Side-chain replacements in an antibody Fv against a HicB-like antitoxin

The target is a bacterial protein containing a HicB-like antitoxin domain.

Target sequence: MHQYVVIYERPEGALNWGAYVPDLPGCIAVGDSLDEVKAEMATAIALHLEALQRHGYAIPLPSSVAGTVSVA

Starting Fv, with heavy chain (HC) and light chain (LC) each numbered sequentially: VH: QVQLVQSGAEVKKPGASVKVSCKASGYTFTNSWIHWVRQAPGQGLEWMGYILFLDGKTKYHQNFKDRVTMTRDTSISTAYMELSRLRSDDTAVYYCAREYLSPNGPYSMDYWGQGTTVTVSS VL: DIVMSQSPSSLSASVGDRVTITCKSSQSLYLSDLNLNRLAWYQQKPGKSPKLLIYWGSNLASGVPDRFSGSGSGTDFTLTISSLQPEDFATYYCQQDKSPTTFGQGTKLEIK

Structure prediction before any mutation:
């Protein structure tokens, strides 16, 4: 069981919410709310990994950590 | 918009080789597999194999593994299928089709080229 | 290879008819972890490339009219056209990709 970092974003002028997975390039989701995107991202990751396995690729290991830095 | 454009029709003699091209546009092609599927006159669809644009890794159906070579040129977003030692029963329309890693997509062959007719006759 | 069998091989129907086409796989196509079936349906008109209609057994592909529907699970699948239109006369293929891709032999739908 692996835990992948997910980045959730709502850029100015963009569709409502988006998300991507740094360790799985191309694995994204889009939705009207953060809760919707969170739910869709779980399915998106599972489908992405299944596609890689079906084509004979090893599952990429999680290698990212999310953090914050306070600035004045 | 997604588009796959194939090279034109070919007429070949038995024993020759044919190389069909498939140029991809309208999406980030490196995250896609390009499948090759052929269809003999009046017959069904026959899967030949695929190549991943990103790394060039291929998978061939057993019926073609000794005669088919799939390659790609990432600088021009083009995949190629070469079939050697042609026989009359290789006469068919050859299609390329993409399978794209898209979280909101079908993970299936969702866009197809227009097809390339290859005729093998003596 | 997983063998895909379609029925019927051909049929004739009139505009407005409800049409069903069946597809049977030699092995289950169901993925329990994802609750989906690795089964697709394609439409092919003479001289044209195939067009994706249905993916994962029952999901309608982008731009496909809602008169098309897919049902079934595991080994038995059905494509339904609820009210046949003139542009629906074509050959239909089912396809699995749970293992190396295979297609059914096709079902030709002709105007009566």
């Amino acid at each position: 069981m692996h835990q992948y970092v997910v980045i959730y974003e709502r850029p100015e002028g963009a569709l409502n919410w988006g998300a991507y997975v740094p360790d799985l390039p191309g694995c994204i989701a889009v939705g009207d709310s953060l809760d919707e995107v969170k739910a869709e991202m779980a399915t998106a990751i599972a489908l992405h990994l299944e596609a890689l396995q079906r084509h004979g690729y090893a599952i990429p290991l999680p290698s990212s950590v999310a953090g914050t830095v306070s600035v004045a | 918009q997604v588009q796959l454009v194939q090279s034109g029709a070919e007429v070949k003699k038995p024993g020759a080789s044919v190389k069909v091209s498939c140029k991809a546009s309208g999406y980030t092609f490196t995250n896609s597999w390009i499948h090759w599927v052929r269809q003999a006159p009046g017959q069904g669809l026959e899967w030949m194999g695929y190549i991943l644009f990103l790394d060039g890794k291929t998978k061939y159906h057993q019926n073609f593994k000794d005669r088919v070579t799939m390659t790609r040129d990432t600088s021009i977003s083009t995949a190629y299928m070469e079939l050697s030692r042609l026989r009359s029963d290789d006469t068919a329309v050859y299609y390329c089709a993409r399978e794209y890693l898209s979280p909101n997509g079908p993970y299936s062959m969702d866009y197809w080229g227009q097809g390339t007719t290859v005729t093998v006759s003596s | 290879d997983i063998v895909m069998s379609q029925s019927p091989s051909s049929l004739s129907a009139s505009v407005g008819d409800r049409v069903t086409i069946t597809c049977k796989s030699s092995q289950s196509l169901y993925l329990s972890d994802l609750n989906l079936n690795r089964l697709a349906w394609y439409q092919q008109k003479p001289g044209k490339s195939p067009k994706l209609l249905i993916y994962w057994g029952s999901n309608l592909a982008s731009g496909v009219p809602d008169r098309f529907s897919g049902s079934g699970s595991g080994t038995d699948f059905t494509l339904t056209i609820s009210s046949l239109q003139p542009e629906d006369f074509a050959t239909y293929y089912c396809q699995q990709d749970k293992s190396p891709t295979t297609f059914g032999q096709g079902t030709k739908l002709e105007i009566k």

All structures and binding outcomes here are computational estimates, and none has been measured.

Benchmarked against the starting baseline, the mutant with L to I at HC position 52 ranks lower for predicted binding. HC L52, in CDR-H2, rests against target Y57, whereas the mutant cannot be placed reliably on the target. Isoleucine is just as large and hydrophobic, so the difficulty may be its branching next to the backbone.

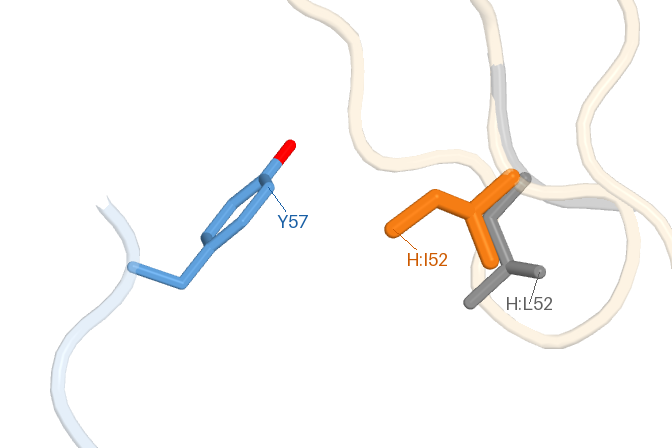
L to I at HC position 52 near target Y57, with the old binder overlaid on the new pose, the old side chain gray, the new one orange and the target blue. Here and below, any dashes link polar atoms that lie close in one sampled model; the discussion ignores those that don't recur across predictions.

For L to D at LC position 31, the computed verdict is weaker binding. LC L31, in CDR-L1, lies against E50 on the target helix. The mutant's binding geometry is uncertain, but an aspartate beside that glutamate would plausibly trade packing for repulsion.

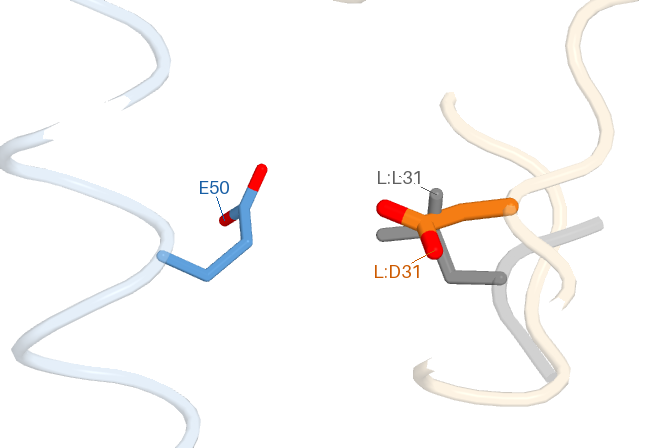
L to D at LC position 31, with target E50.

Introduce L to D at HC position 52 together with Y to R at HC position 107, and predicted binding hardly shifts. HC D52 hydrogen-bonds to target Y57, while HC D55 loses its hydrogen bond and packing there, and HC K57 gains a bond to the backbone of target H55. In CDR-H3, HC R107 keeps the tyrosine's contact with target L47 but not with A51. Gains and losses may cancel, and the baseline stays.

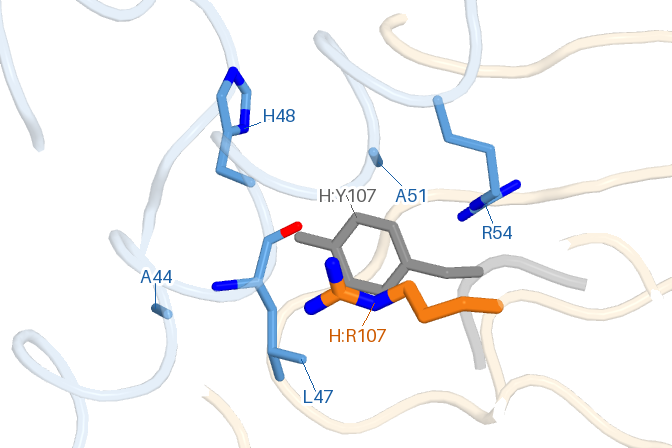
Y to R at HC position 107, with target A44, L47, H48, A51 and R54.

Carrying Y to R at HC position 50, the binder is expected to attach less firmly. HC Y50, in CDR-H2, both hydrogen-bonds to target H55 and presses against it. No dependable complex emerges with arginine, and a flexible cation may be a poor neighbor for that histidine.

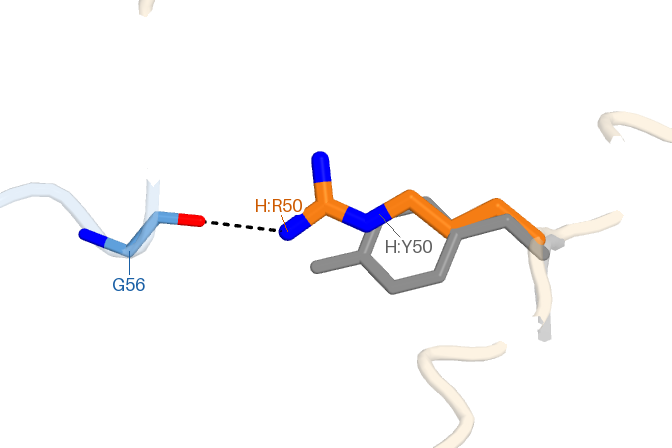
Y to R at HC position 50, with target G56 and the old binder overlaid on the new pose.

The mutant with Y to L at HC position 50 and E to D at HC position 99 is predicted to bind about as well as the baseline, and is not kept. HC L50 still packs against target H55 but cannot hydrogen-bond to it. In CDR-H3, the shorter HC D99 retains the glutamate's hydrogen bond to target H55, losing its packing there and its salt bridge to target R54. New contacts from HC W33 to target A51 and L52 may compensate.

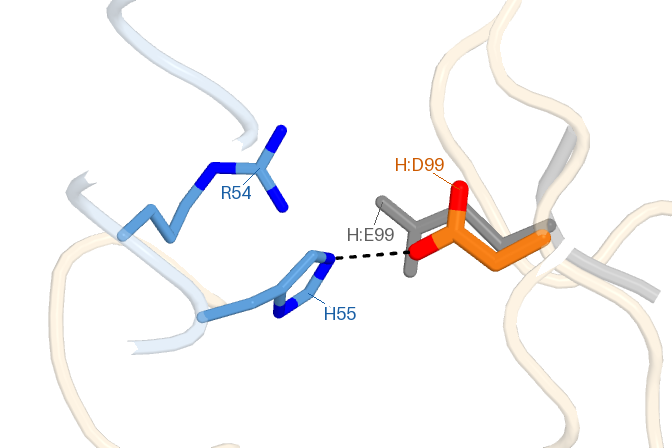
E to D at HC position 99, with target R54 and H55.

Compared with the baseline, L to R at LC position 31 ranks lower for predicted binding. Arginine could in principle pair with target E50, which the leucine lies against, but no reliable complex results. Since both charges fare worse here, the leucine's nonpolar packing is probably what matters.

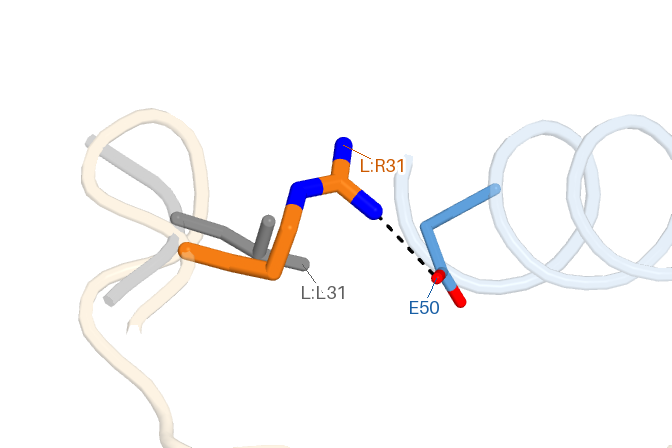
L to R at LC position 31, with target E50.

The replacement L to D at LC position 34 is computed to destabilize binding. LC L34, in CDR-L1, covers target A46, L47 and E50. The mutant's placement is uncertain, but a carboxylate would likely suit neither the two nonpolar residues nor the glutamate.

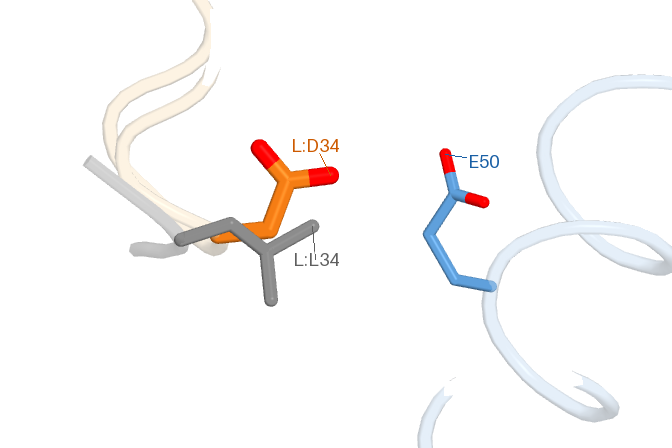
L to D at LC position 34, with target E50 and the old binder overlaid on the new pose.

Introduce L to F at HC position 52, and the result is a large improvement in predicted binding and a new baseline. The phenylalanine only grazes target Y57, where leucine was packed, and HC W33 and HC D55 also stop packing there. LC D97 gains packing against target R54. These contacts do not explain so large a gain.

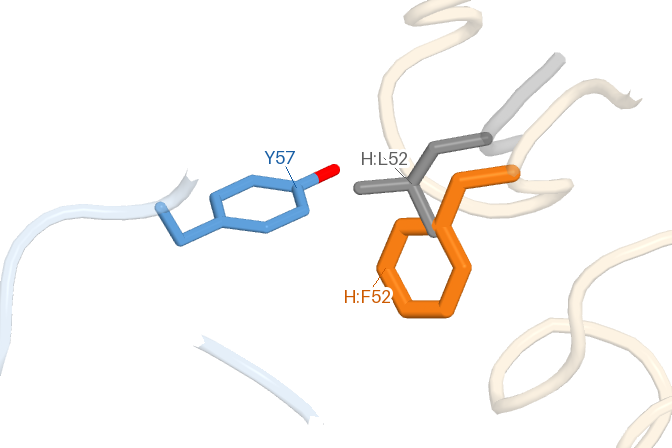
L to F at HC position 52, with target Y57.

With R to L at LC position 38, the binder is expected to hold the target less firmly. LC R38, in CDR-L1, sits close to the positive charge of target R54. Leucine removes that apparent repulsion and packs against the same residue, so the contacts do not account for the decline.

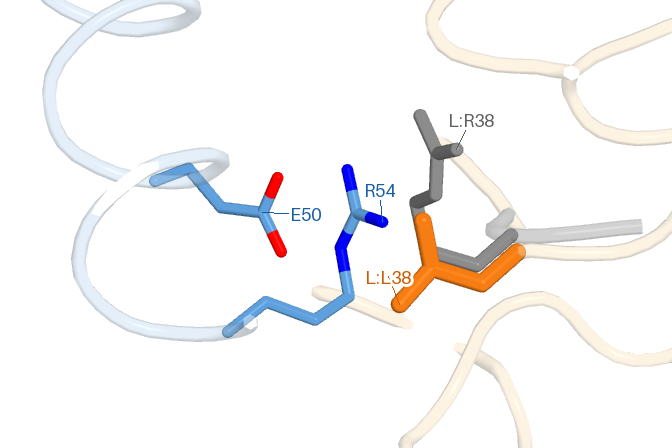
R to L at LC position 38, with target E50 and R54.

The mutant with E to R at HC position 99 and R to K at LC position 38 is predicted to bind far less avidly than the baseline. HC E99 forms a salt bridge with target R54 and a hydrogen bond with H55, and the mutant has no trustworthy pose. Lysine preserves the LC charge near target R54, so the HC charge reversal is the likelier cause, though the two replacements are not separated.

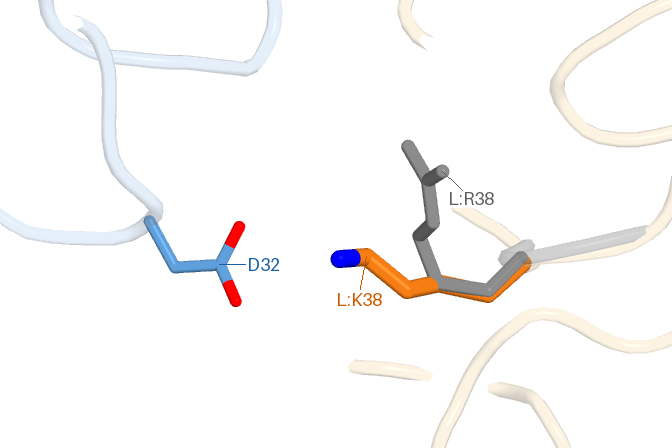
R to K at LC position 38, with target D32 and the old binder overlaid on the new pose.

Set against the baseline, W to Y at HC position 33 ranks far lower for modelled binding. HC W33, in CDR-H1, leans on target H55, and with tyrosine the complex cannot be modelled with confidence. The smaller ring may be unable to replace the broad face of the indole.

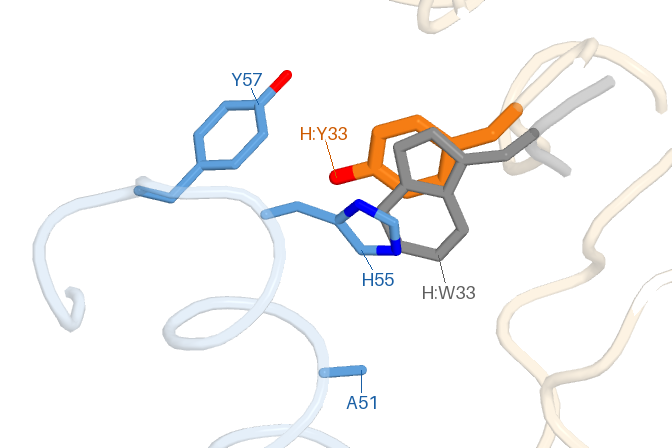
W to Y at HC position 33, with target A51, H55 and Y57.

For D to S at LC position 97, the computed verdict is a less stable complex. LC D97, in CDR-L3, packs against target R54 and forms a salt bridge with it, whereas serine hardly reaches it. HC D55 regains packing on target Y57, apparently too little to offset the lost charge pair.

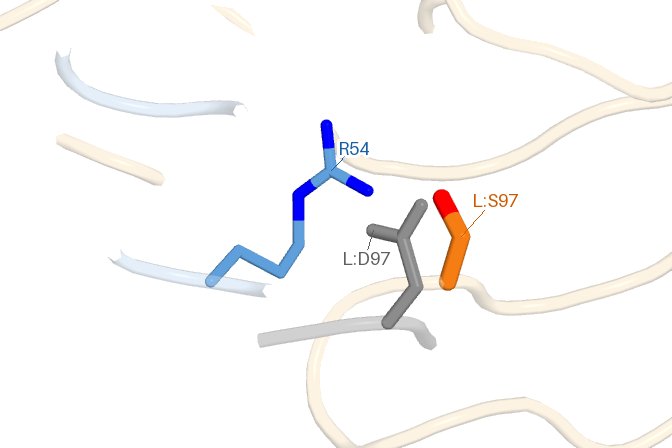
D to S at LC position 97, with target R54.

Introduce Y to F at HC position 107, and predicted binding is about the same, so the baseline stays. Phenylalanine covers target L47 and A51 as tyrosine does, suggesting that the hydroxyl is dispensable. Packing is lost between HC P103 and target I28 and between LC D97 and target R54, at no evident cost.

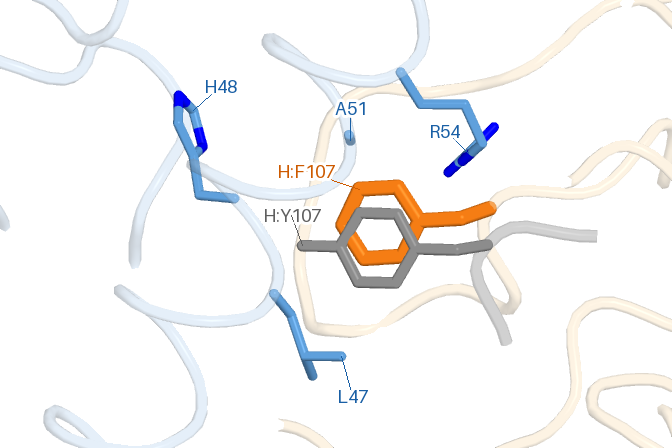
Y to F at HC position 107, with target L47, H48, A51 and R54.

Carrying P to S at HC position 103 and K to L at LC position 98, the binder is expected to attach more firmly, and both replacements enter the baseline. HC P103, in CDR-H3, rests on target I28 and A44. Serine keeps the A44 contact, hydrogen-bonds to the backbone of target I28 and makes a backbone-to-backbone bond with target G26. HC N31 and HC S102 gain bonds to the backbone of target P25 and G26 respectively, and HC L101 now contacts target L52.

Unlike proline, serine has a backbone NH and a hydroxyl, which may help the loop pair with the target's main chain. LC position 98 only brushes target R54 before and after, while LC D97 loses its packing there. The contacts point toward the serine, but neither replacement is tested alone.

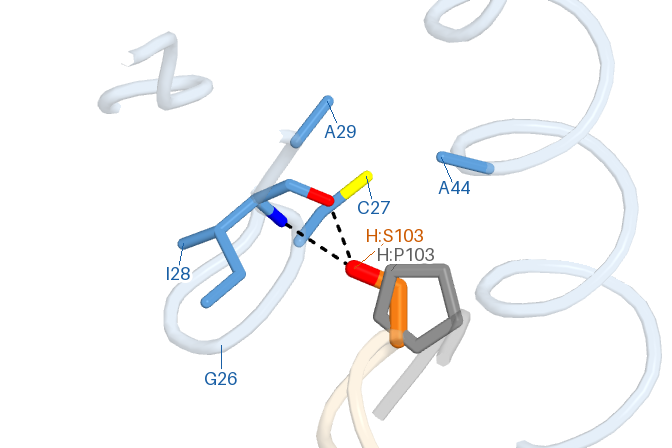
P to S at HC position 103, with target G26, C27, I28, A29 and A44.

The mutant with G to S at HC position 105 is predicted to bind more avidly and becomes the baseline. Neither residue makes a lasting contact with the target. Nearby, HC S103 shifts its packing from target A44 to I28 and HC S102 stops packing on target G26, while LC D97 packs against target R54 again. The effect seems indirect, perhaps because serine restricts a loop that glycine leaves flexible.

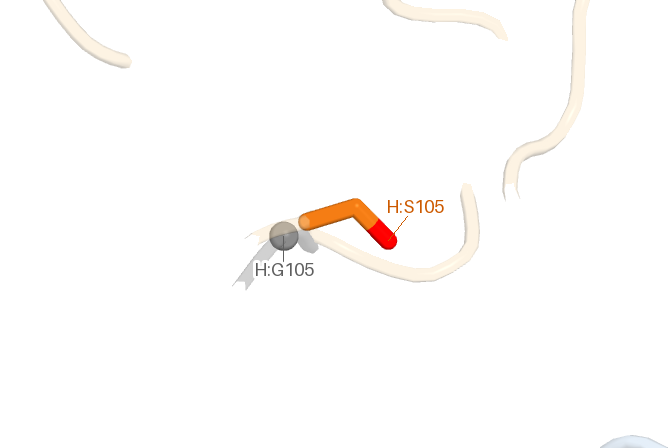
G to S at HC position 105, with no target residue close enough to be drawn.

Benchmarked against the baseline, D to Y at HC position 55 ranks lower for predicted binding. HC D55, in CDR-H2, hydrogen-bonds to target Y57, whereas the new tyrosine finds no consistent partner. HC F52, S102 and Y107 gain packing on target Y57, G26 and H48 respectively, but the lost bond seems to matter more.

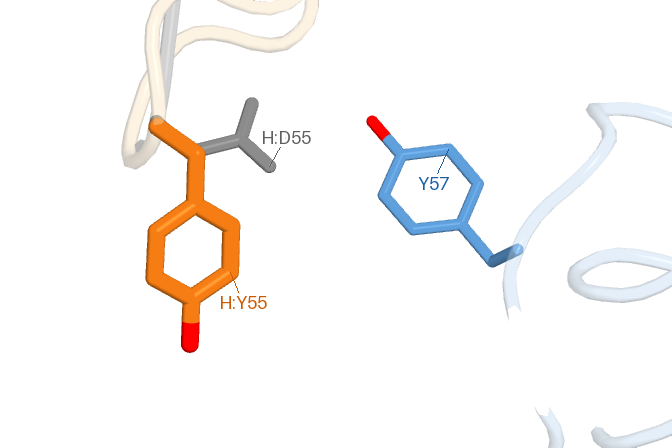
D to Y at HC position 55, with target Y57.

Together, R to Q at LC position 38 and L to D at LC position 98 are computed to destabilize binding. LC Q38 removes the positive charge near target R54 and hydrogen-bonds to target E50. LC D98, like the leucine, only skims target R54, and LC D97 loses both its packing and its salt bridge there. That loss may explain the decline, though it cannot be assigned to either replacement.

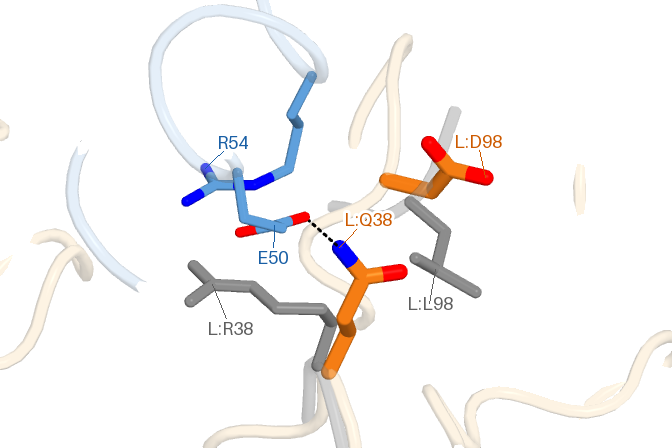
R to Q at LC position 38 and L to D at LC position 98, with target E50 and R54.

The best design carries L to F at HC position 52, P to S at HC position 103, G to S at HC position 105 and K to L at LC position 98. Its predicted binding is far better than that of the starting Fv, and its interface is modelled with confidence.

Final Fv: VH: QVQLVQSGAEVKKPGASVKVSCKASGYTFTNSWIHWVRQAPGQGLEWMGYIFFLDGKTKYHQNFKDRVTMTRDTSISTAYMELSRLRSDDTAVYYCAREYLSSNSPYSMDYWGQGTTVTVSS VL: DIVMSQSPSSLSASVGDRVTITCKSSQSLYLSDLNLNRLAWYQQKPGKSPKLLIYWGSNLASGVPDRFSGSGSGTDFTLTISSLQPEDFATYYCQQDLSPTTFGQGTKLEIK

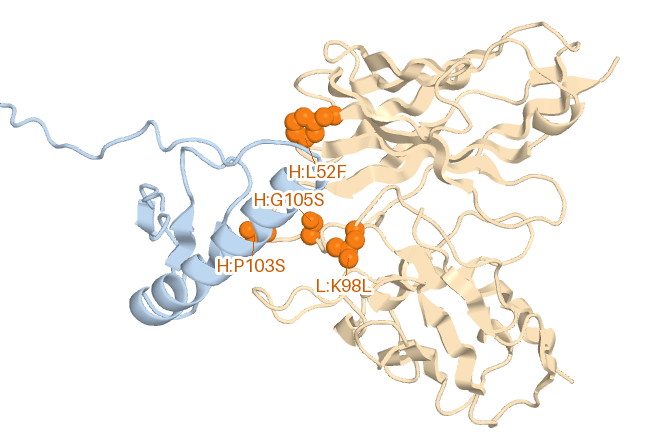
The whole final complex, with the target pale blue, the binder pale orange and the side chains that differ from the start as orange spheres.

The predictions favor a binder that meets target R54 with acidic side chains at LC 97 and HC 99, and target H55 with tryptophan at HC 33 and an uncharged packing residue such as tyrosine at HC 50. Along the target helix from A46 to A51, they favor leucines at LC 31 and LC 34, with tyrosine or phenylalanine serving equally at HC 107. Near target Y57, they prefer phenylalanine at HC 52 and a hydrogen-bonding aspartate at HC 55. In CDR-H3, they favor serine at HC 105 and bonds to the backbone of target G26 and I28, as made by serine at HC 103, which is tested only alongside leucine at LC 98.

The predictions argue against charges at LC 31, aspartate at LC 34, arginine at HC 50 and probably HC 99, isoleucine at HC 52, tyrosine at HC 33 or HC 55, and loss of the LC D97 salt bridge. They also favor leaving LC R38 in place despite the like charge nearby, since every mutant that replaces it ranks lower.